Redesigning a minibinder against YciH

A glutamine sits on a strand at the heart of this site, among several glycines and near a loop rich in lysine and arginine. The target is YciH, a bacterial stress response translation initiation inhibitor, and the binder is a helical protein of 65 residues. All structures and outcomes here are computed predictions, not measurements.

Target sequence: MAKKGNSESRPVYCSEQGRLCPECGFAVGQCRCKDLRQSMVTTTDGIVRISYETKGRKGKGVTVVRNIPGDSAALKAITKKMKQLCGSGGVVKENAVEIQGDQRERLIPWLQQQGWTVKRVGG

Starting binder: SLKMIAIRFIERSGIEEYGSAWYQFNVYLYRILGIDLDNDEFIEMEKFFDKEFDKWIARYRAANQ

The predicted pose of the binder on its target:
């Protein structure tokens, strides 16, 4: 089976130095950075994403945090701490943490302290 | 019961915007009452709160024409 599948990916973080990859020795198009880039593009790029969203027709403002690494138990523990930090209720849905209210200013520094790269996204 | 607490909160707070009412109720549960709803409880309470708020806001607006 050819592993050609992901044609729309852009080389965002392969340093953009462009000609040769130190890991593979030659040709950027065939370097191991391609494997790392594909992993980062698909689902697990190591970036925790935080947004503020209006849920439902009633204007419920929720802070949504996606891509926190770890299993289900780790996610539940982190959610408990995030609720405690924000002093508000929340829920885990579809591997994302939802905390009621706009909690981005409070949560971003705490998430960064855990060692994660955190990016604000629209939404 | 939590359901009665929600009904009283909606009536006493007088908050007319649903998003604000729901948020402030979650703050009230967590910070004042020390109640941390698990996932299932949160989902159930949200559905209940939606229904009760809609009933209350309709009555409130009709009475305050």
């Amino acid at each position: 089976m050819a592993k050609k599948g992901n044609s729309e990916s852009r080389p965002v973080y392969c340093s953009e130095q462009g000609r040769l990859c130190p890991e593979c020795g030659f040709a950027v198009g065939q370097c191991r950075c391609k494997d790392l880039r594909q992993s980062m593009v698909t689902t697990t790029d190591g970036i925790v994403r935080i947004s503020y969203e209006t849920k439902g027709r009633k204007g419920k403002g929720v802070t949504v945090v996606r891509n926190i690494p770890g299993d289900s138990a780790a996610l539940k523990a982190i959610t408990k701490k995030m609720k405690q930090l924000c002093g508000s209720g929340g829920v885990v849905k579809e591997n994302a943490v939802e905390i009621q209210g706009d909690q981005r200013e409070r949560l971003i520094p705490w998430l960064q302290q855990q060692g994660w790269t955190v990016k604000r996204v629209g939404g | 019961s939590l359901k009665m607490i929600a009904i009283r909160f909606i009536e006493r707070s007088g908050i007319e915007e649903y998003g604000s009412a729901w948020y402030q109720f979650n703050v009230y549960l967590y910070r004042i009452l020390g109640i941390d709803l698990d996932n299932d409880e949160f989902i159930e309470m949200e559905k209940f709160f939606d229904k009760e708020f809609d009933k209350w806001i309709a009555r409130y607006r009709a009475a305050n024409q």

That glutamine is the target's Gln100, contacted at the start by Trp22, Tyr23 and Asn26 of the binder's second helix and Phe42 of its third. To one side, the binder's Glu46, Asp50 and Asp54 form salt bridges with the target's basic loop, at Lys58 and Lys60. To the other, the binder's Tyr30, Asp36 and Leu37 meet Lys83 on a target helix. Each round makes one edit to the parent, meaning the best design so far.

Round 1. The F42V variant is predicted to be strongly detrimental. In the parent, Phe42 on the third helix lies against the target's Gly89, Gly90, Val91 and Gln100. With valine, the binder has no reliable placement. Glycines leave the target's backbone exposed, and a short, branched side chain probably cannot cover that surface as a flat ring does.

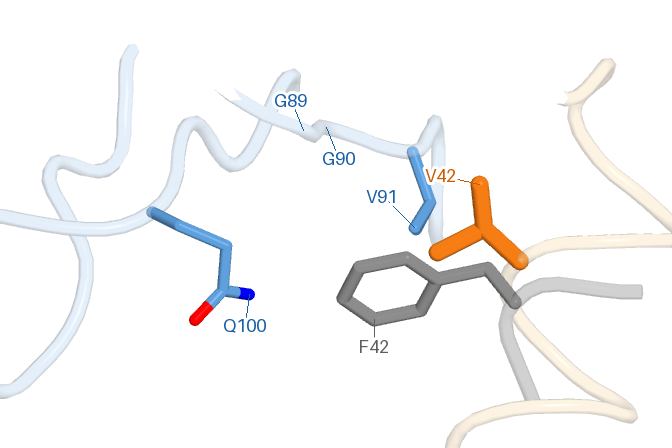
F42V beside the target's Gly89, Gly90, Val91 and Gln100, with the old side chain gray, the new one orange and target residues blue. In every panel, a dashed line is a polar contact in that particular model; some don't hold up in repeat predictions, and the text doesn't count them.

Round 2. For G19E, the computed call is worse. The binder's Gly19, in the second helix, makes a backbone-to-backbone hydrogen bond with the target's Lys58. Glutamate loses it and rests against the target's Lys60 instead. An acid looks attractive beside lysines, but adding a side chain may keep the two backbones apart.

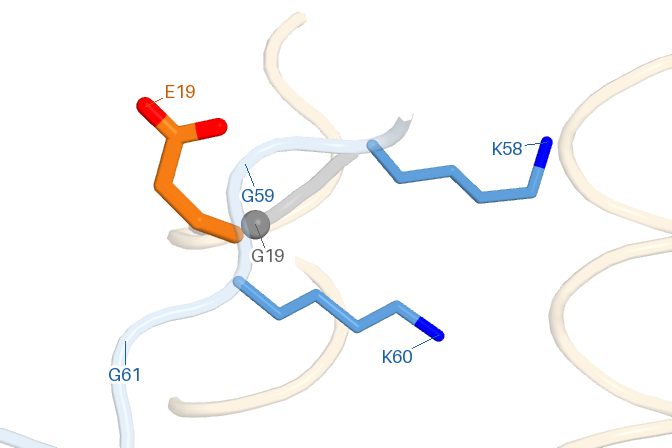
G19E with the target's Lys58, Gly59, Lys60 and Gly61.

Round 3. The binder with N39Y is expected to bind far less avidly than the parent. Its Asn39, in the third helix, touches the target's Val91 and hydrogen-bonds to the backbone of Val92. The tyrosine variant yields no trustworthy complex, suggesting that a bulky ring cannot replace a compact amide against this strand.

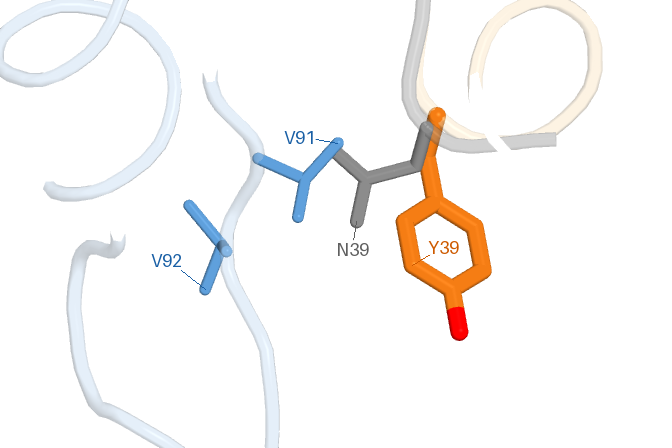
N39Y with the target's Val91 and Val92.

Round 4. Modelling F42N gives a strongly detrimental verdict. The binder gives up the ring that covers the target's Gly89 to Val91, and its position becomes uncertain. Asparagine is polar where valine is hydrophobic, so their shared result points to the missing ring as the likely cause.

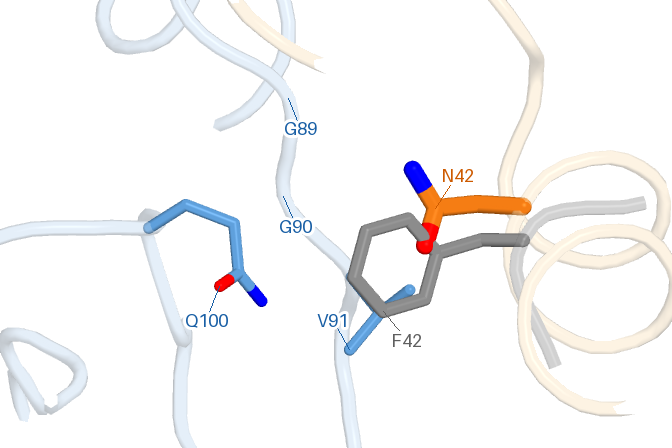
F42N with the target's Gly89, Gly90, Val91 and Gln100.

Round 5. For Y23Q, the prediction is essentially no difference, and the parent stays. The binder's Tyr23 contacts the target's Gln100 and Gly101, while glutamine keeps only Gly101. Elsewhere, binder Tyr18 moves from target Lys58 to Arg57, binder Ile43 reaches target Val91, and binder Asp54 loses its salt bridge. The ring at position 23 appears dispensable.

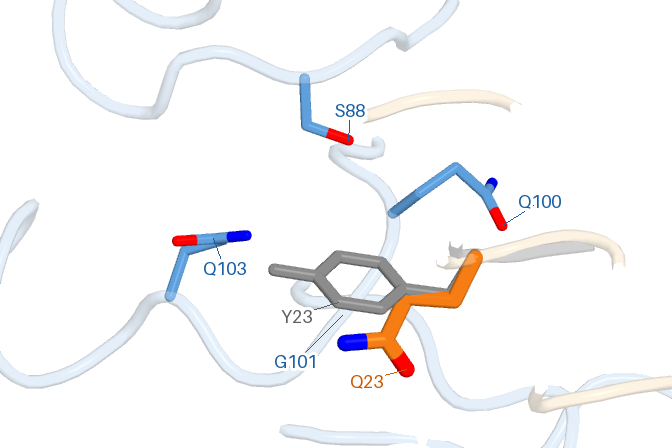
Y23Q with the target's Ser88, Gln100, Gly101 and Gln103.

Round 6. With Y30E, predicted binding is far weaker than the parent's. Tyr30, on the binder's second helix, spreads across the target's Lys83, Gln84, Gly87 and Ser88. The variant docks differently, with glutamate paired to the target's Arg49 and Lys119. Those new salt bridges apparently do not repay the loss of the original arrangement.

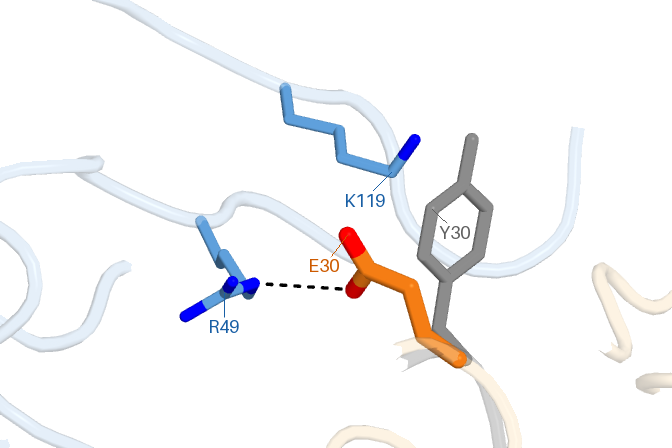
Y30E with the target's Arg49 and Lys119, the old binder overlaid on the new pose.

Round 7. The L37D variant is computed to be highly detrimental. Leu37, in the loop between the binder's second and third helices, hydrogen-bonds through its backbone to the target's Lys83. Aspartate has the same backbone atoms, yet no dependable binding mode emerges. The contact alone does not explain this; leucine may help hold the loop in shape.

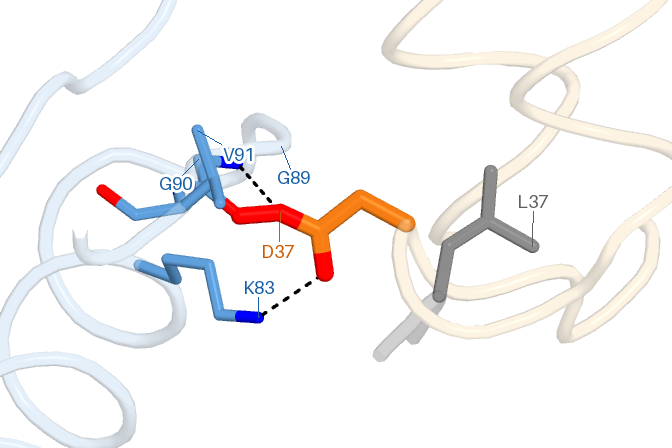
L37D with the target's Lys83, Gly89, Gly90 and Val91.

Round 8. For F42L, the modelled call is far worse. Leucine retains the hydrophobic character and much of the bulk of the binder's Phe42, but the variant cannot be placed convincingly on the target. Together with valine and asparagine, this suggests that the target's Gly89 to Val91 stretch needs the breadth and flatness of an aromatic ring.

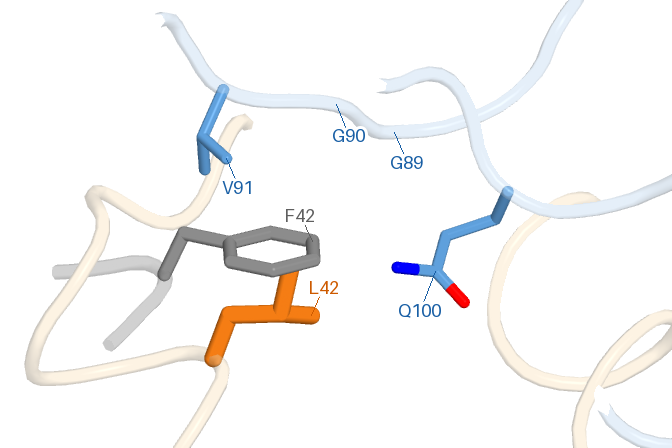
F42L with the target's Gly89, Gly90, Val91 and Gln100.

Round 9. The binder with R31Y is predicted to bind less avidly than the parent. Its Arg31, in the second helix, hydrogen-bonds to the backbone of the target's Cys86 and Gly87, despite lying near the target's positive Arg106. Tyrosine removes that charge conflict and still touches Gly87, but loses both bonds. Among other shifts, binder Tyr30 leaves target Lys83. The hydrogen bonds seem to outweigh the repulsion.

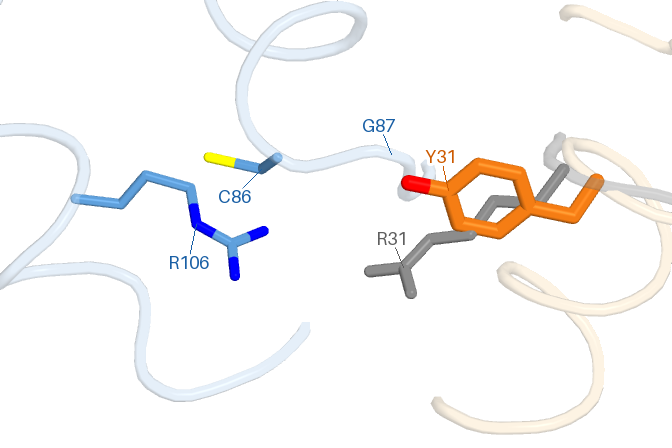
R31Y with the target's Cys86, Gly87 and Arg106.

Round 10. The predicted verdict on Y23L is inconsequential, so the edit is not kept. Leucine preserves both of tyrosine's contacts, with the target's Gln100 and Gly101. As with glutamine, binder Tyr18 moves to target Arg57 and binder Asp54 releases target Lys58. A medium-sized side chain, polar or not, seems sufficient here.

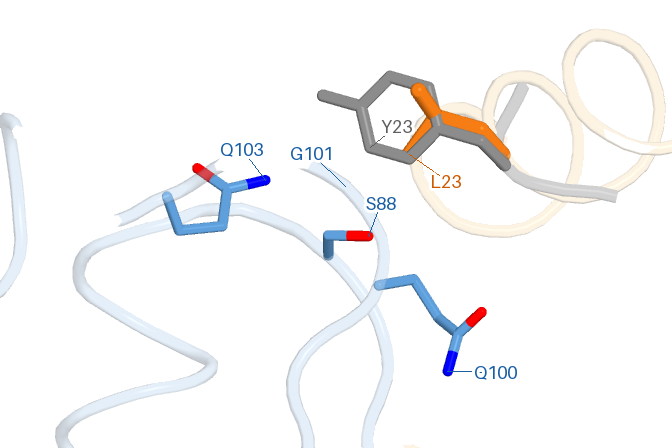
Y23L with the target's Ser88, Gln100, Gly101 and Gln103.

Round 11. For Y23T, the prediction is worse. Where the parent's tyrosine sits against the target's Gln100 and Gly101, threonine only grazes those two and Gly61. Since glutamine and leucine are both tolerated, the likely problem is reach: threonine branches near the backbone and stops short.

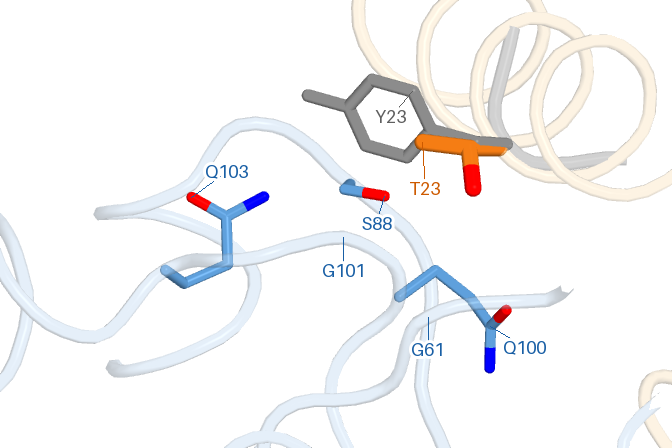
Y23T with the target's Gly61, Gln100 and Gly101.

Round 12. With W22Y, the binder is expected to hold the target less tightly than the parent does. Its Trp22 leans on the target's Lys60 and hydrogen-bonds to Gln100. Tyrosine touches both but makes no such bond, and a new contact between binder Ile43 and target Val91 does not compensate. The indole probably presents its donor at a better angle.

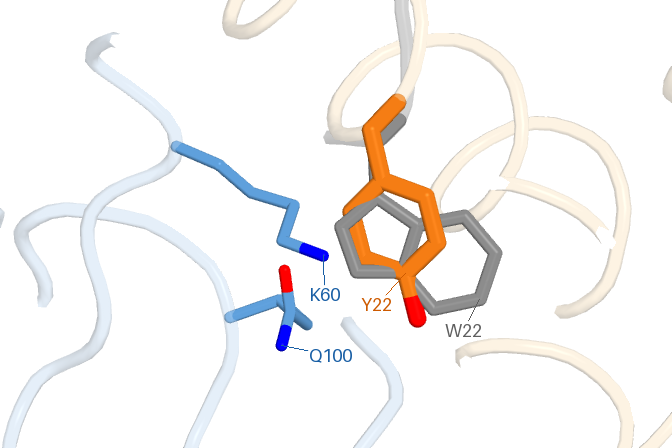
W22Y with the target's Lys60 and Gln100.

Round 13. The N39L variant is modelled as severely detrimental. Leucine is close to asparagine in size, but its side chain cannot hydrogen-bond to the backbone of the target's Val92, and no credible complex results. With tyrosine also disfavored, the binder appears to depend on the amide itself.

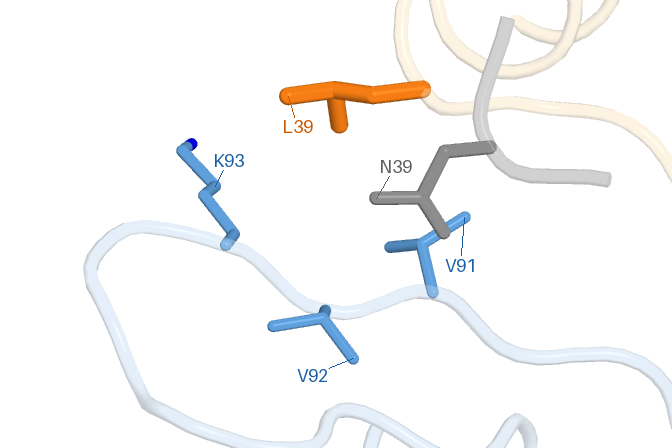
N39L with the target's Val91, Val92 and Lys93.

Round 14. For E46A, the computed call is far worse. Glu46, on the binder's third helix, forms a salt bridge with the target's Lys60. Alanine removes both charge and reach, leaving the docking uncertain. This acid plausibly anchors the helix to the target's positive surface.

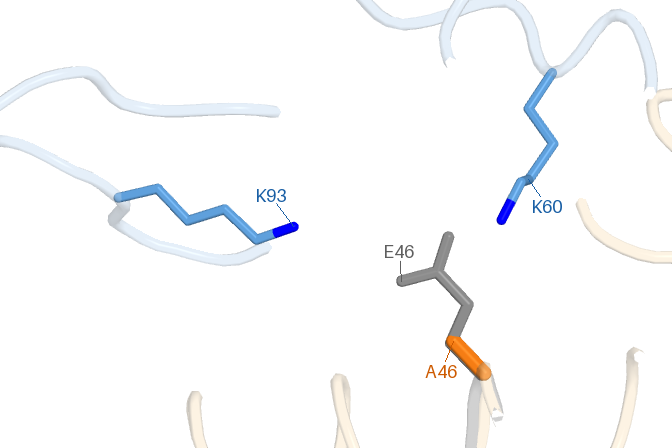
E46A with the target's Lys60 and Lys93, the variant overlaid on the parent's pose.

Round 15. The binder with D50L is predicted to bind far more avidly than the parent, and becomes the new parent. Its Asp50, on the third helix, touches the target's Lys58 and forms a salt bridge with Lys60, whereas leucine merely brushes Arg57. Around it, binder Glu17 gains contacts with target Lys58 and Gly59, and binder Tyr18 moves from Lys58 to Arg57. The binder's Trp22 and Phe42 lose contact with the target's Lys60 and Gly89, respectively. Leucine's own contact hardly explains so large a gain; removing the aspartate may let the basic loop settle more favorably.

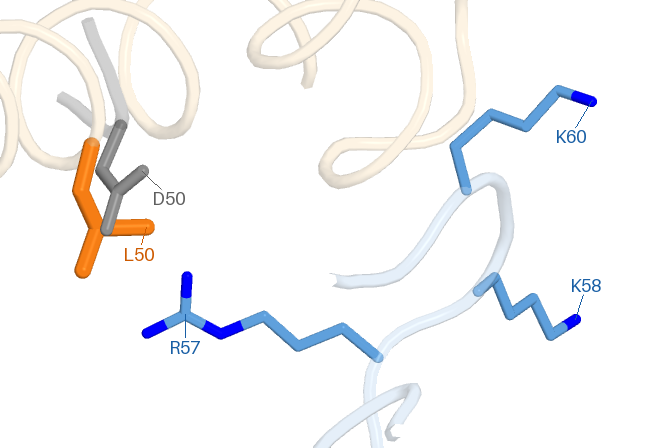
D50L with the target's Arg57, Lys58 and Lys60.

Round 16. Adding Y18E to the D50L parent is predicted to be beneficial, and both edits are carried forward. Tyr18, early in the binder's second helix, rests against the target's Arg57, and glutamate does the same. It forms no salt bridge, so the contacts leave the gain unexplained, although a negative charge may suit the basic loop at longer range.

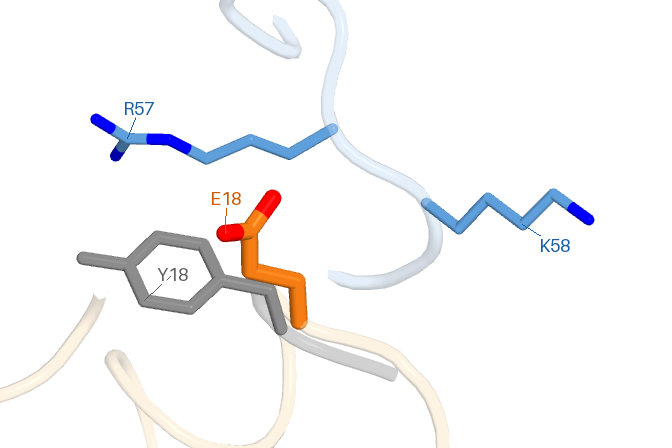
Y18E with the target's Arg57 and Lys58.

Round 17. For G19N, the modelled call is far worse. The binder shifts, its backbone bond to the target's Lys58 disappears, and asparagine only skims the target's Arg66. Also lost are two other links in the parent: binder Ser20's hydrogen bond to the backbone of target Lys60, and binder Glu46's salt bridge with target Arg57. As with glutamate, a side chain here seems to obstruct a close approach.

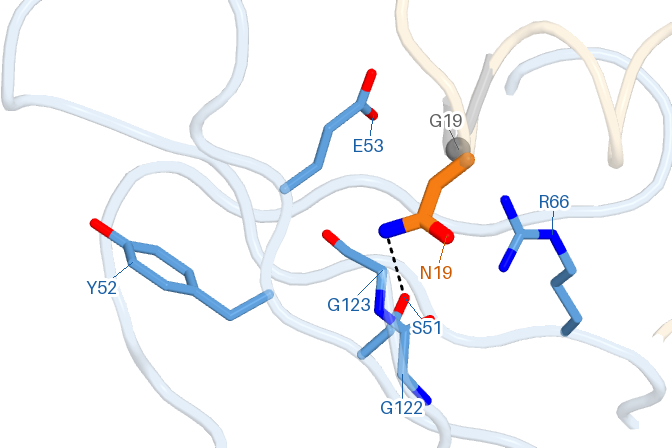
G19N with target residues including Tyr52, Glu53 and Arg66, the old binder overlaid on the new pose.

Round 18. With D36T, expected binding is far weaker than the parent's. Asp36, in the binder's connecting loop, forms a salt bridge with the target's Lys83. Neutral threonine cannot replace that pairing, and the variant has no well-defined position. The charge probably helps secure this edge of the interface.

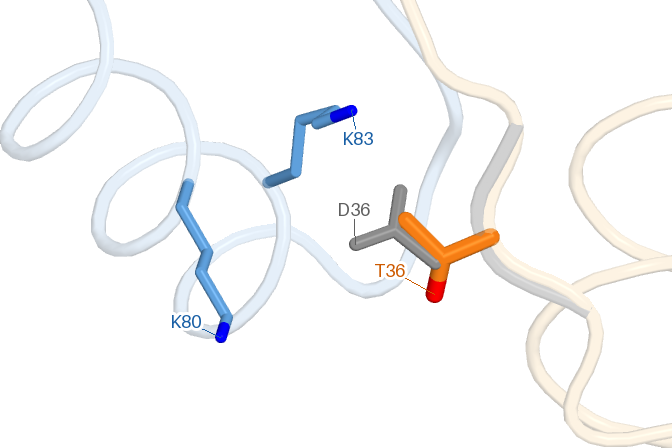
D36T with the target's Lys80 and Lys83, the variant overlaid on the parent's pose.

The best design overall is Y18E+D50L, predicted to be far better than the start, with a confidently modelled interface.

Final binder: SLKMIAIRFIERSGIEEEGSAWYQFNVYLYRILGIDLDNDEFIEMEKFFLKEFDKWIARYRAANQ

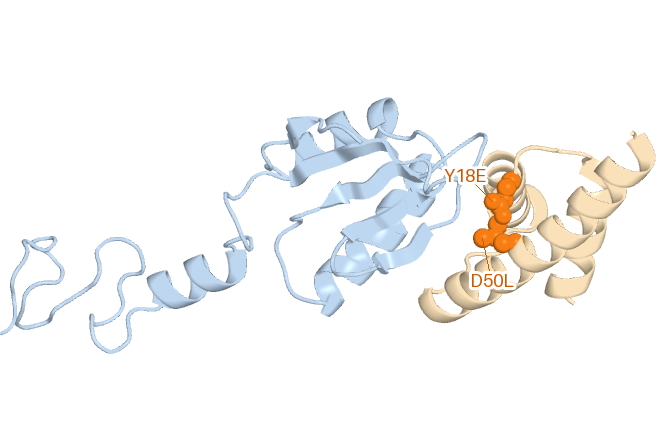
The final complex, with the target pale blue, the binder pale orange and the side chains changed by Y18E+D50L as orange spheres.

At the center of this site, the predictions favor aromatic side chains. The binder's Phe42 covers the target's Gly90, Val91 and Gln100, its Trp22 hydrogen-bonds to Gln100, and toward one edge its Tyr30 lies across Lys83, Gln84, Gly87 and Ser88. Binder position 23 is more permissive, accepting tyrosine, glutamine or leucine, though not the shorter threonine.

They also favor hydrogen bonds to the target's backbone. On the binder, that means glycine at 19 to approach the basic loop, arginine at 31 to reach the target's Cys86 and Gly87, and asparagine at 39 to meet its Val92. The binder's Leu37 is worth keeping too, possibly for the shape of its loop.

Charge is favored selectively. The binder's Asp36 pairs with the target's Lys83, and its Glu46 ends up paired with Arg57 and Lys93. Glutamate is preferred to tyrosine at binder position 18, yet leucine is much preferred to aspartate at 50, so a salt bridge alone does not show that a residue is the best choice. The predictions argue against shrinking the binder's rings at 22, 30 and 42, adding a side chain at 19, replacing the hydrogen-bonding groups at 31 and 39, or neutralizing the acids at 36 and 46.